The target is LPP20, a bacterial lipoprotein. The site of interest spans several strands, a neighbouring helix and nearby loops, and the binder is a helical miniprotein of 91 residues.

Target sequence: MKKLLVVLCTVILLYGCASSPEKGTVSKDGEIDREWVEQGITNNFIFARGMGAADQKLENKTQKMATSRNSAIVNAQYNMLSVIKGVNLEGGITVEKAIETDSVLATSINAAIKGAQVVRSEWTADDGCVIILRLSKKALKEMGLKVVGEK

Starting binder: PSLMELIKMYLNGEGNAEVVHSKVVYKLSEKSEDDLGKEQFKNSNELIAMLDEISFLKRTDEEEYKRLSEEYTKRKREVLKEIYKVLKAQQ

Co-folded model of the target and the binder:
């Protein structure tokens, strides 16, 4: 009963507060909030944003949303690679420079990116999707990368 | 405010509920296994995955959205109590 009341209060606040777009600049829908790191590097993680458009030829809303999410994930993975490539390594080079001559490293980075976690998904009115992808910096350390300012 | 302070606000029903929920989720997403320990890091990631599924259901299946949202709220409260204990023990 009391746990149900907590859920109901949460739901009611979301519905009740929706008429005031305003109380917080915080969006409850899709839970992307302007304080999040959407793309870049924090102490522990690498984040990337991805966007996918809905295939309007699909008639099923669920199918449109699922496929736009898949497209957004692929886009985020590409963007995450771009963020990682810009990371500075000890020795005065970037990851991008390092992978020019080390195909095993390039392969390892792409494999790690495919294992990154989606931490947020939000759909637009036309069933397009925006997602935020997160990868642990520990994954990069396990490849033997020596990032400037770490270790 | 720190994650520990935000969790206390959440558990006590203090402040704007939507804002506090959003800030808790944000701060939690930045915490590593070293910060939370193996068990609570796993639980944190499960909460994140559950919330992601809820966002899909919101527009595709109202009945399941409501059911999973209720389950999420219960589980989030349980997990945040445990995370609070872990963080407090580190003080």
């Amino acid at each position: 009963m009391k746990k149900l009341l907590v859920v109901l209060c949460t739901v009611i606040l979301l519905y009740g507060c929706a008429s005031s777009p305003e109380k917080g600049t915080v969006s409850k829908d899709g839970e992307i909030d302007r304080e999040w790191v959407e793309q870049g590097i924090t102490n522990n993680f690498i984040f990337a944003r991805g966007m996918g458009a809905a295939d309007q030829k699909l008639e099923n809303k669920t199918q449109k949303m699922a496929t736009s999410r898949n497209s957004a994930i692929v886009n985020a993975q590409y963007n995450m690679l771009s963020v990682i490539k810009g990371v500075n390594l000890e020795g005065g080079i970037t990851v991008e420079k390092a992978i020019e001559t080390d195909s095993v490293l390039a392969t390892s980075i792409n494999a790690a990116i495919k294992g990154a976690q989606v931490v947020r998904s939000e759909w637009t009115a036309d069933d397009g999707c925006v997602i935020i992808l997160r990868l642990s910096k520990k994954a990069l350390k396990e490849m033997g990368l020596k990032v400037v300012g770490e270790k | 405010p720190s994650l520990m302070e935000l969790i206390k606000m959440y558990l006590n029903g203090e402040g704007n509920a939507e804002v506090v929920h959003s800030k808790v989720v944000y701060k939690l997403s930045e915490k590593s296994e070293d910060d939370l320990g193996k068990e609570q890091f796993k639980n944190s990631n499960e909460l994140i995955a559950m919330l992601d599924e809820i966002s899909f259901l919101k527009r595709t299946d109202e009945e399941e959205y409501k059911r999973l949202s209720e389950e999420y709220t219960k589980r989030k409260r349980e997990v945040l109590k445990e995370i609070y204990k872990v963080l407090k023990a580190q003080q």

Every structure and outcome here is a computational prediction, judged at the interface, and none is measured. Substitutions always belong to the binder, and each variant is compared with the incumbent, the best design so far.

Do Lys23Gln and Asp35Ile make for a weaker binder? Lys23, in the second helix, has no steady contact, while the loop residue Asp35 hydrogen-bonds to target Asn44. Yes, the prediction is weaker. Gln23 only grazes the target, Ile35 has no polar side chain to keep the bond, and binder Phe41 slips off target Phe45. Losing the Asn44 bond may contribute.

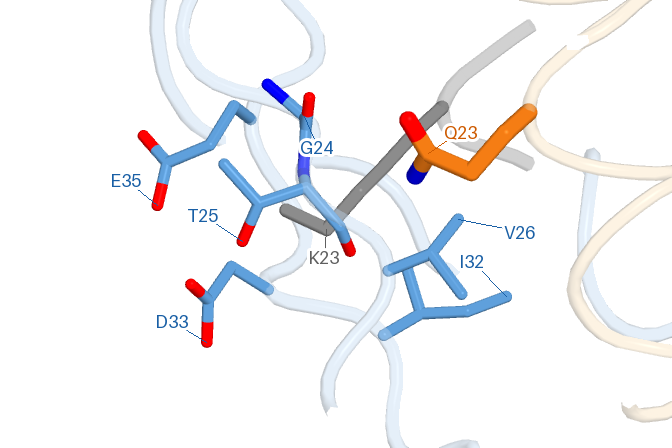
Lys23Gln near target Gly24, Asp33 and Glu35, with the old side chain gray, the new one orange and target residues blue. Only one of the repeated predictions is pictured each time, with dashes for its possible hydrogen bonds; a bond that most other predictions lack is treated as absent in the text.

Is the Asn45Thr and Phe56Tyr variant better, worse or the same? In the third helix, Asn45 bonds to target Gln117 and Arg134, and Phe56 nestles among target Thr62, Met65, Ala66 and Trp123. It is predicted to be far worse. Thr45 loses Arg134, and Tyr56 bonds to the Thr62 backbone but leaves Ala66. This largely nonpolar pocket may accommodate a hydroxyl poorly.

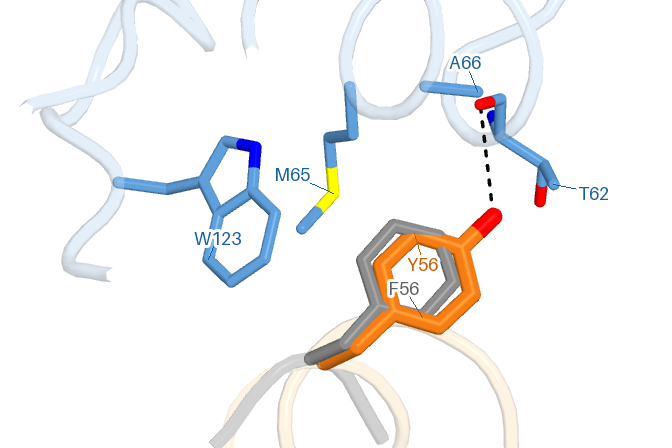
Phe56Tyr with target Thr62, Met65, Ala66 and Trp123.

How do Tyr26Glu and Thr60Glu compare with the incumbent? Tyr26 lies against target Glu35 and Trp36 and bonds to the Glu35 backbone, while Thr60 touches target Thr62 and Met65. The variant probably underperforms by a wide margin, and the prediction cannot place it reliably. Both substitutions put charge on packing surfaces, and Glu26 could also repel Glu35.

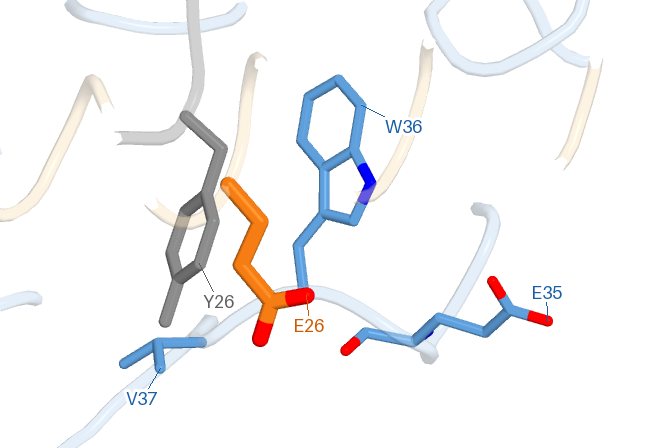
Tyr26Glu beside target Glu35, Trp36 and Val37.

Do Ile54Lys and Arg59Tyr help, hurt or do nothing? Ile54 has no steady contact. Arg59 touches target Met65 and Trp123, bonds to the backbone from Trp123 to Ala125 and pairs with Asp127, but sits near the positive Lys61. The pair is predicted to help, and becomes the incumbent. Lys54 forms a salt bridge with target Asp29, and Tyr59 rests on Met65. The new bridge or relief from repulsion may outweigh the lost bonds.

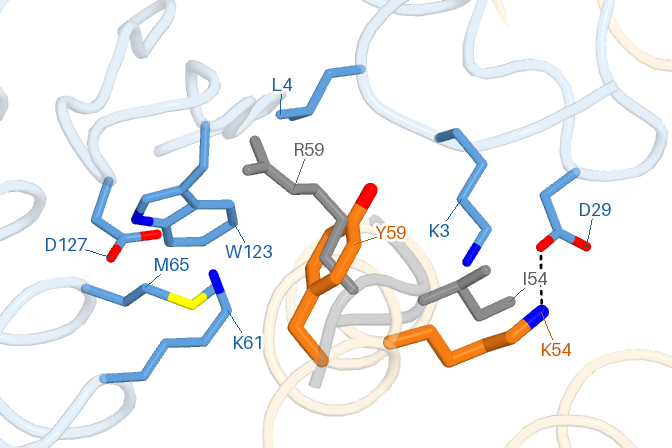
Arg59Tyr and Ile54Lys with target Asp29, Lys61, Met65, Trp123 and Asp127.

Do Lys23Gln and Phe56Ile compromise binding? Lys23 now brushes target Asp33 and Glu35, and Phe56 occupies its pocket. Yes, predicted binding suffers badly. Gln23 has no steady partner, and Ile56 meets target Arg69 and Trp123, leaving Thr62, Met65 and Ala66. Binder Tyr26 and Asp52 also lose bonds to the target backbone. A short, branched side chain probably cannot fill the ring's space.

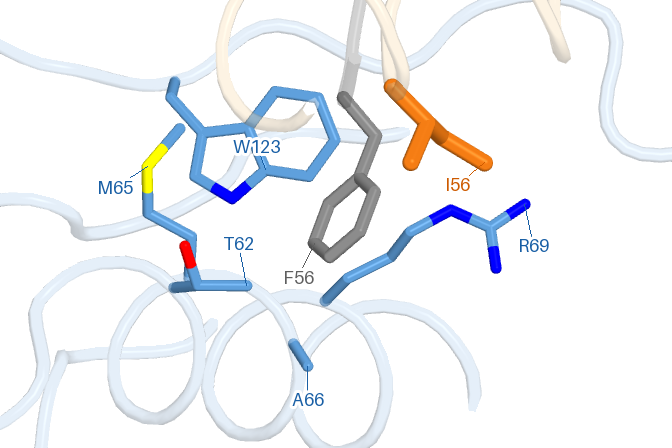
Phe56Ile with target Thr62, Met65, Ala66, Arg69 and Trp123.

Would Glu30Ile and Asp52Tyr weaken the binder? Glu30 bonds through its backbone to target Asn44, while Asp52 forms a salt bridge with target Arg69 and hydrogen-bonds to Ser121. Yes, it is predicted to be much weaker, with no dependable binding arrangement. A bulky, neutral tyrosine cannot replace that salt bridge, a plausible cause, though Ile30 may share responsibility.

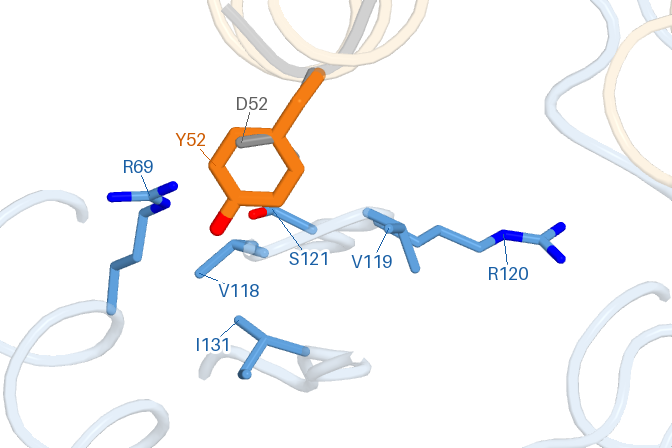
Asp52Tyr, laid onto the earlier design's pose, near target Arg69, Val119 and Ser121.

Is the Val19Glu and Glu30Met variant better, worse or the same? Val19 has by now lost its starting contact with target Val26, and Glu30 offers just its backbone bond to Asn44. The prediction is better, so both substitutions carry forward. Met30 keeps that bond and reaches target Val37 and Phe47, while Glu19 finds no steady partner. A flexible, nonpolar side chain covering this greasy patch is the likelier explanation.

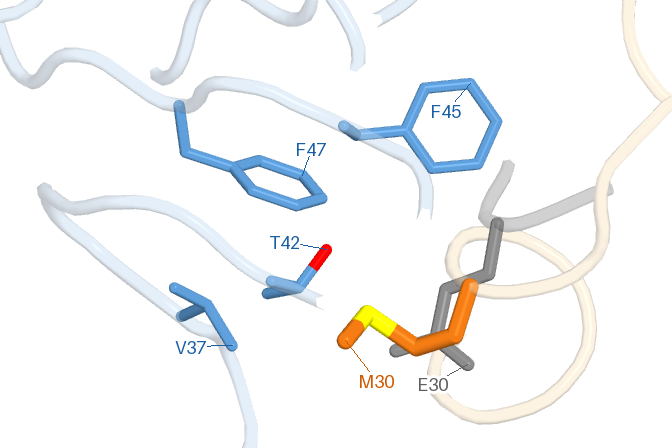
Glu30Met with target Val37, Thr42, Phe45 and Phe47.

How do Asp34Ser and Phe56Leu fare against the new incumbent? The loop residue Asp34 pairs with target Lys138, and Phe56 sits in its usual pocket. They probably underperform. Ser34 loses the salt bridge, and Leu56 retains Met65 and Trp123 but not Thr62 or Ala66. The binder shifts, gaining some packing elsewhere but shedding hydrogen bonds to target Asn44 and Ser121. Leucine seems only a partial stand-in for the ring.

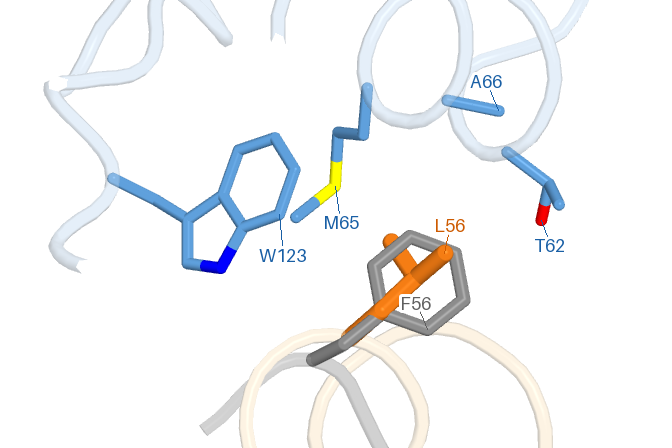
Phe56Leu with target Thr62, Met65, Ala66 and Trp123.

Do Lys23Asn and Phe56Ile help, hurt or do nothing? Lys23 only skims target Glu35, whereas Phe56 is well surrounded. In the model they hurt greatly. Asn23 gains contact with target Gly24 and Val26, but Ile56 touches only Arg69, and bonds to Asn44 and the Ser121 backbone disappear. The new contacts apparently cannot make up for a vacated pocket.

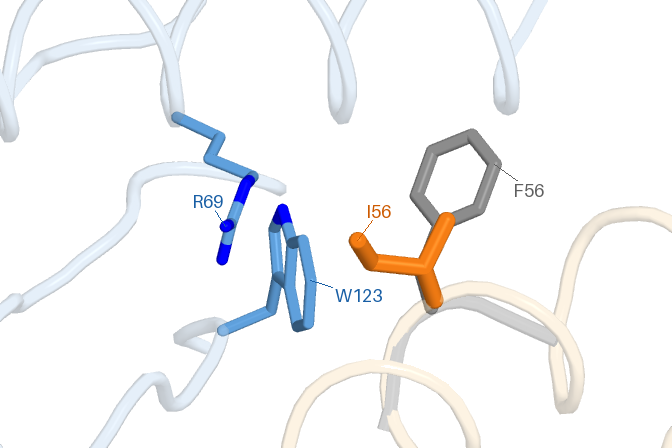
Phe56Ile near target Arg69 and Trp123, with the old binder laid onto the new pose.

Is binding compromised by Met30Gln and Phe56Ile? Met30 covers target Val37 and Phe47 and bonds to Asn44, while Phe56 lies between the target's helix and Trp123. Yes, the computed loss is large. The more polar Gln30 keeps only Phe47, and Ile56 again moves to Arg69 and Trp123. Isoleucine here has failed with different partners, which points to it without isolating it.

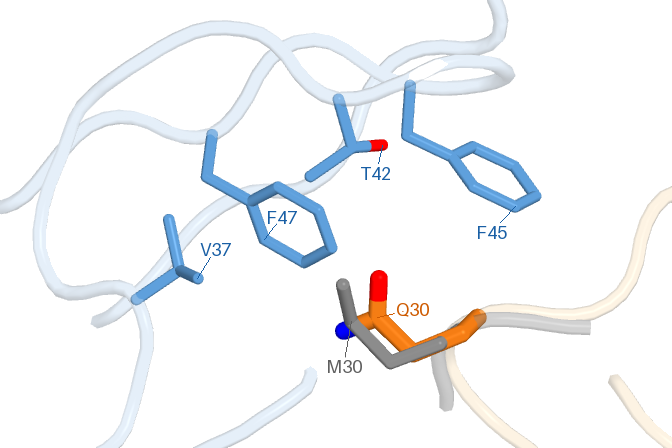
Met30Gln with target Val37, Thr42, Phe45 and Phe47.

Might Leu51Met and Lys58Glu make this a weaker binder? Neither third-helix residue steadily touches the target in the incumbent, although Lys58 paired with target Asp29 at the start. Yes, it is predicted to be far weaker. Neither replacement makes steady contact either, yet the binder moves, binder Ser29 leaves target Trp36, and Met30 and Asp35 lose their bonds to Asn44. Local contacts do not explain this.

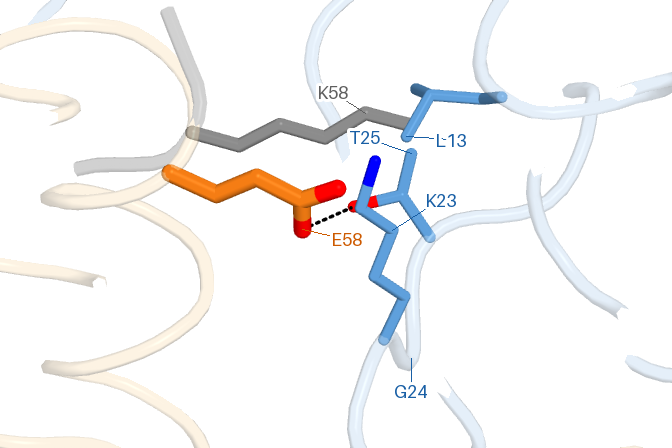
Lys58Glu with target Leu13, Lys23, Gly24 and Thr25.

Is the Met30Trp and Leu51Ile variant better, worse or the same? Met30 spans target Val37 and Phe47, and Leu51 has no steady partner. Worse, the prediction says. Trp30 touches Val37 and Thr42 but gives up Phe47 and the Asn44 bond, while Ile51 stays out of contact. The large, rigid ring may fit this patch less well than a pliable methionine.

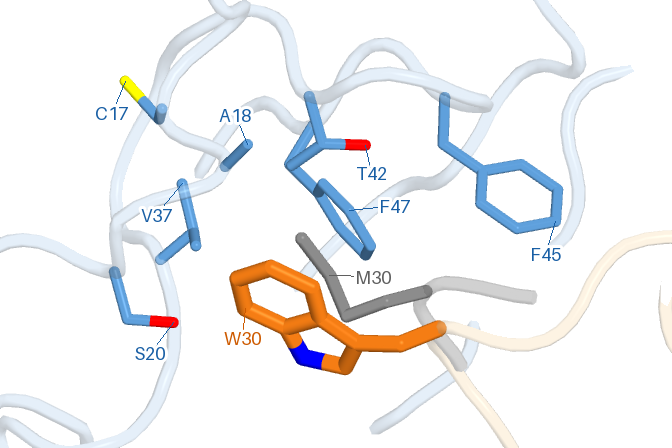
Met30Trp with target Val37, Thr42, Phe45 and Phe47.

How do Asp34Asn and Lys76Glu measure up? Asp34 has its salt bridge to target Lys138, and Lys76, in the fourth helix, makes no steady contact. They probably fall short of the incumbent. Neither new residue engages the target, binder Met30 leaves Val37, and binder Ser55 loses its bond to Ser121. Asparagine keeps aspartate's shape without its charge, so, as with serine, the missing charge may matter.

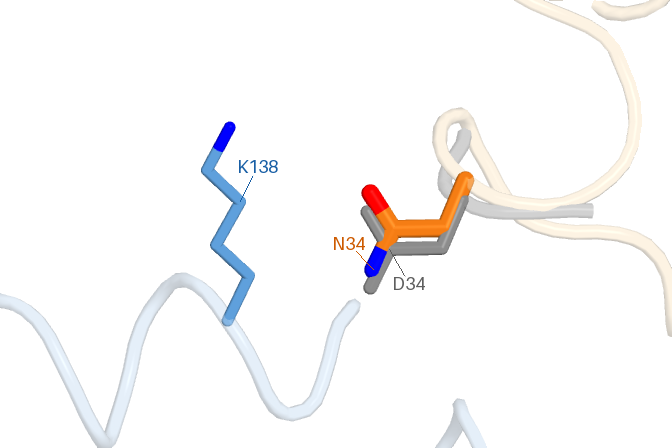
Asp34Asn with target Lys138.

Do Phe41His and Asp52Glu help, hurt or do nothing? Phe41 leans on target Phe45, and Asp52 ties together target Arg69 and Ser121. They are predicted to hurt severely. His41 makes only glancing contact with Phe45 and Arg134. Glu52 keeps the salt bridge and the bond to the Ser121 side chain, but both it and binder Ser55 lose the Ser121 backbone. Extra length at 52, a more polar ring at 41, or both could be responsible.

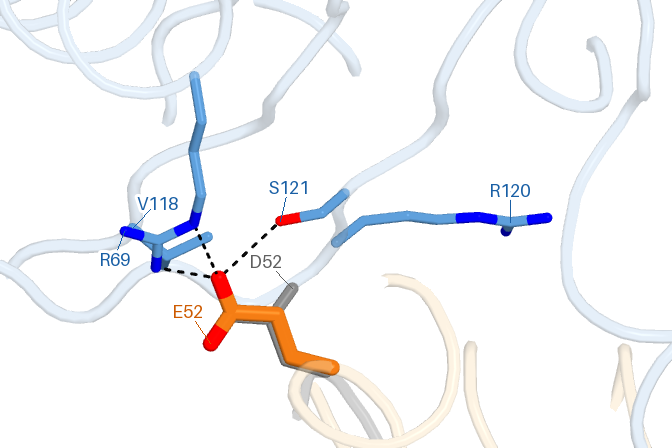
Asp52Glu with target Arg69, Val118, Arg120 and Ser121.

Do Phe56Tyr and Tyr59Arg compromise binding? Phe56 fills its pocket, and Tyr59 rests on target Met65. Yes, modelled binding is much poorer. Arg59 touches Met65 and regains Trp123, including a backbone bond, but Tyr56 loses Thr62 and Ala66, and binder Thr60 also leaves Thr62. The hydroxyl may again be unwelcome, though this variant also undoes part of an earlier gain.

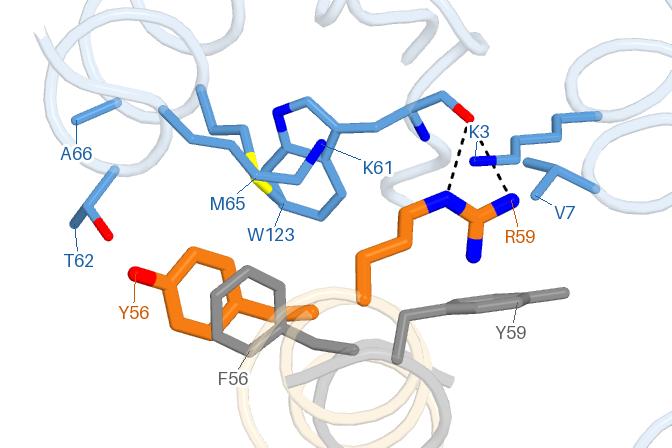
Tyr59Arg and Phe56Tyr with target Lys61, Thr62, Met65, Ala66 and Trp123.

The best design overall carries Val19Glu, Glu30Met, Ile54Lys and Arg59Tyr. It is predicted to be far better than the start, with a confidently modelled interface.

Final binder: PSLMELIKMYLNGEGNAEEVHSKVVYKLSMKSEDDLGKEQFKNSNELIAMLDEKSFLKYTDEEEYKRLSEEYTKRKREVLKEIYKVLKAQQ

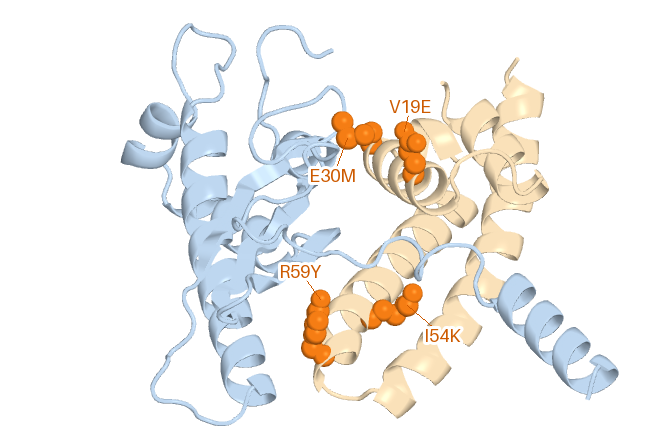
The final complex, with the target pale blue, the binder pale orange and side chains that differ from the start as orange spheres.

So what does this target want? Substitutions came in pairs, so each preference is an inference. The predictions favor phenylalanine at binder position 56, among target Thr62, Met65, Ala66 and Trp123, since every replacement tried lost Ala66 and belonged to a poorer variant. They favor a short acid at 52 for target Arg69 and Ser121, and a flexible, nonpolar methionine at 30 for target Val37 and Phe47.

Around these, they favor aromatic rings at binder positions 26, 41 and 59, facing target Trp36, Phe45 and Met65 respectively. Binder Asp34 pairs with target Lys138, Asp35 bonds to Asn44, and Asn45 bonds to Arg134. Glu19 and Lys54 come along with the gains but have no steady contact in the final model.

The predictions argue against putting charge on the packing residues at 26 and 60, neutralizing the loop's aspartates, enlarging 52, or replacing the ring at 56. Even positions without steady contacts call for care, because changing them can move the whole binder.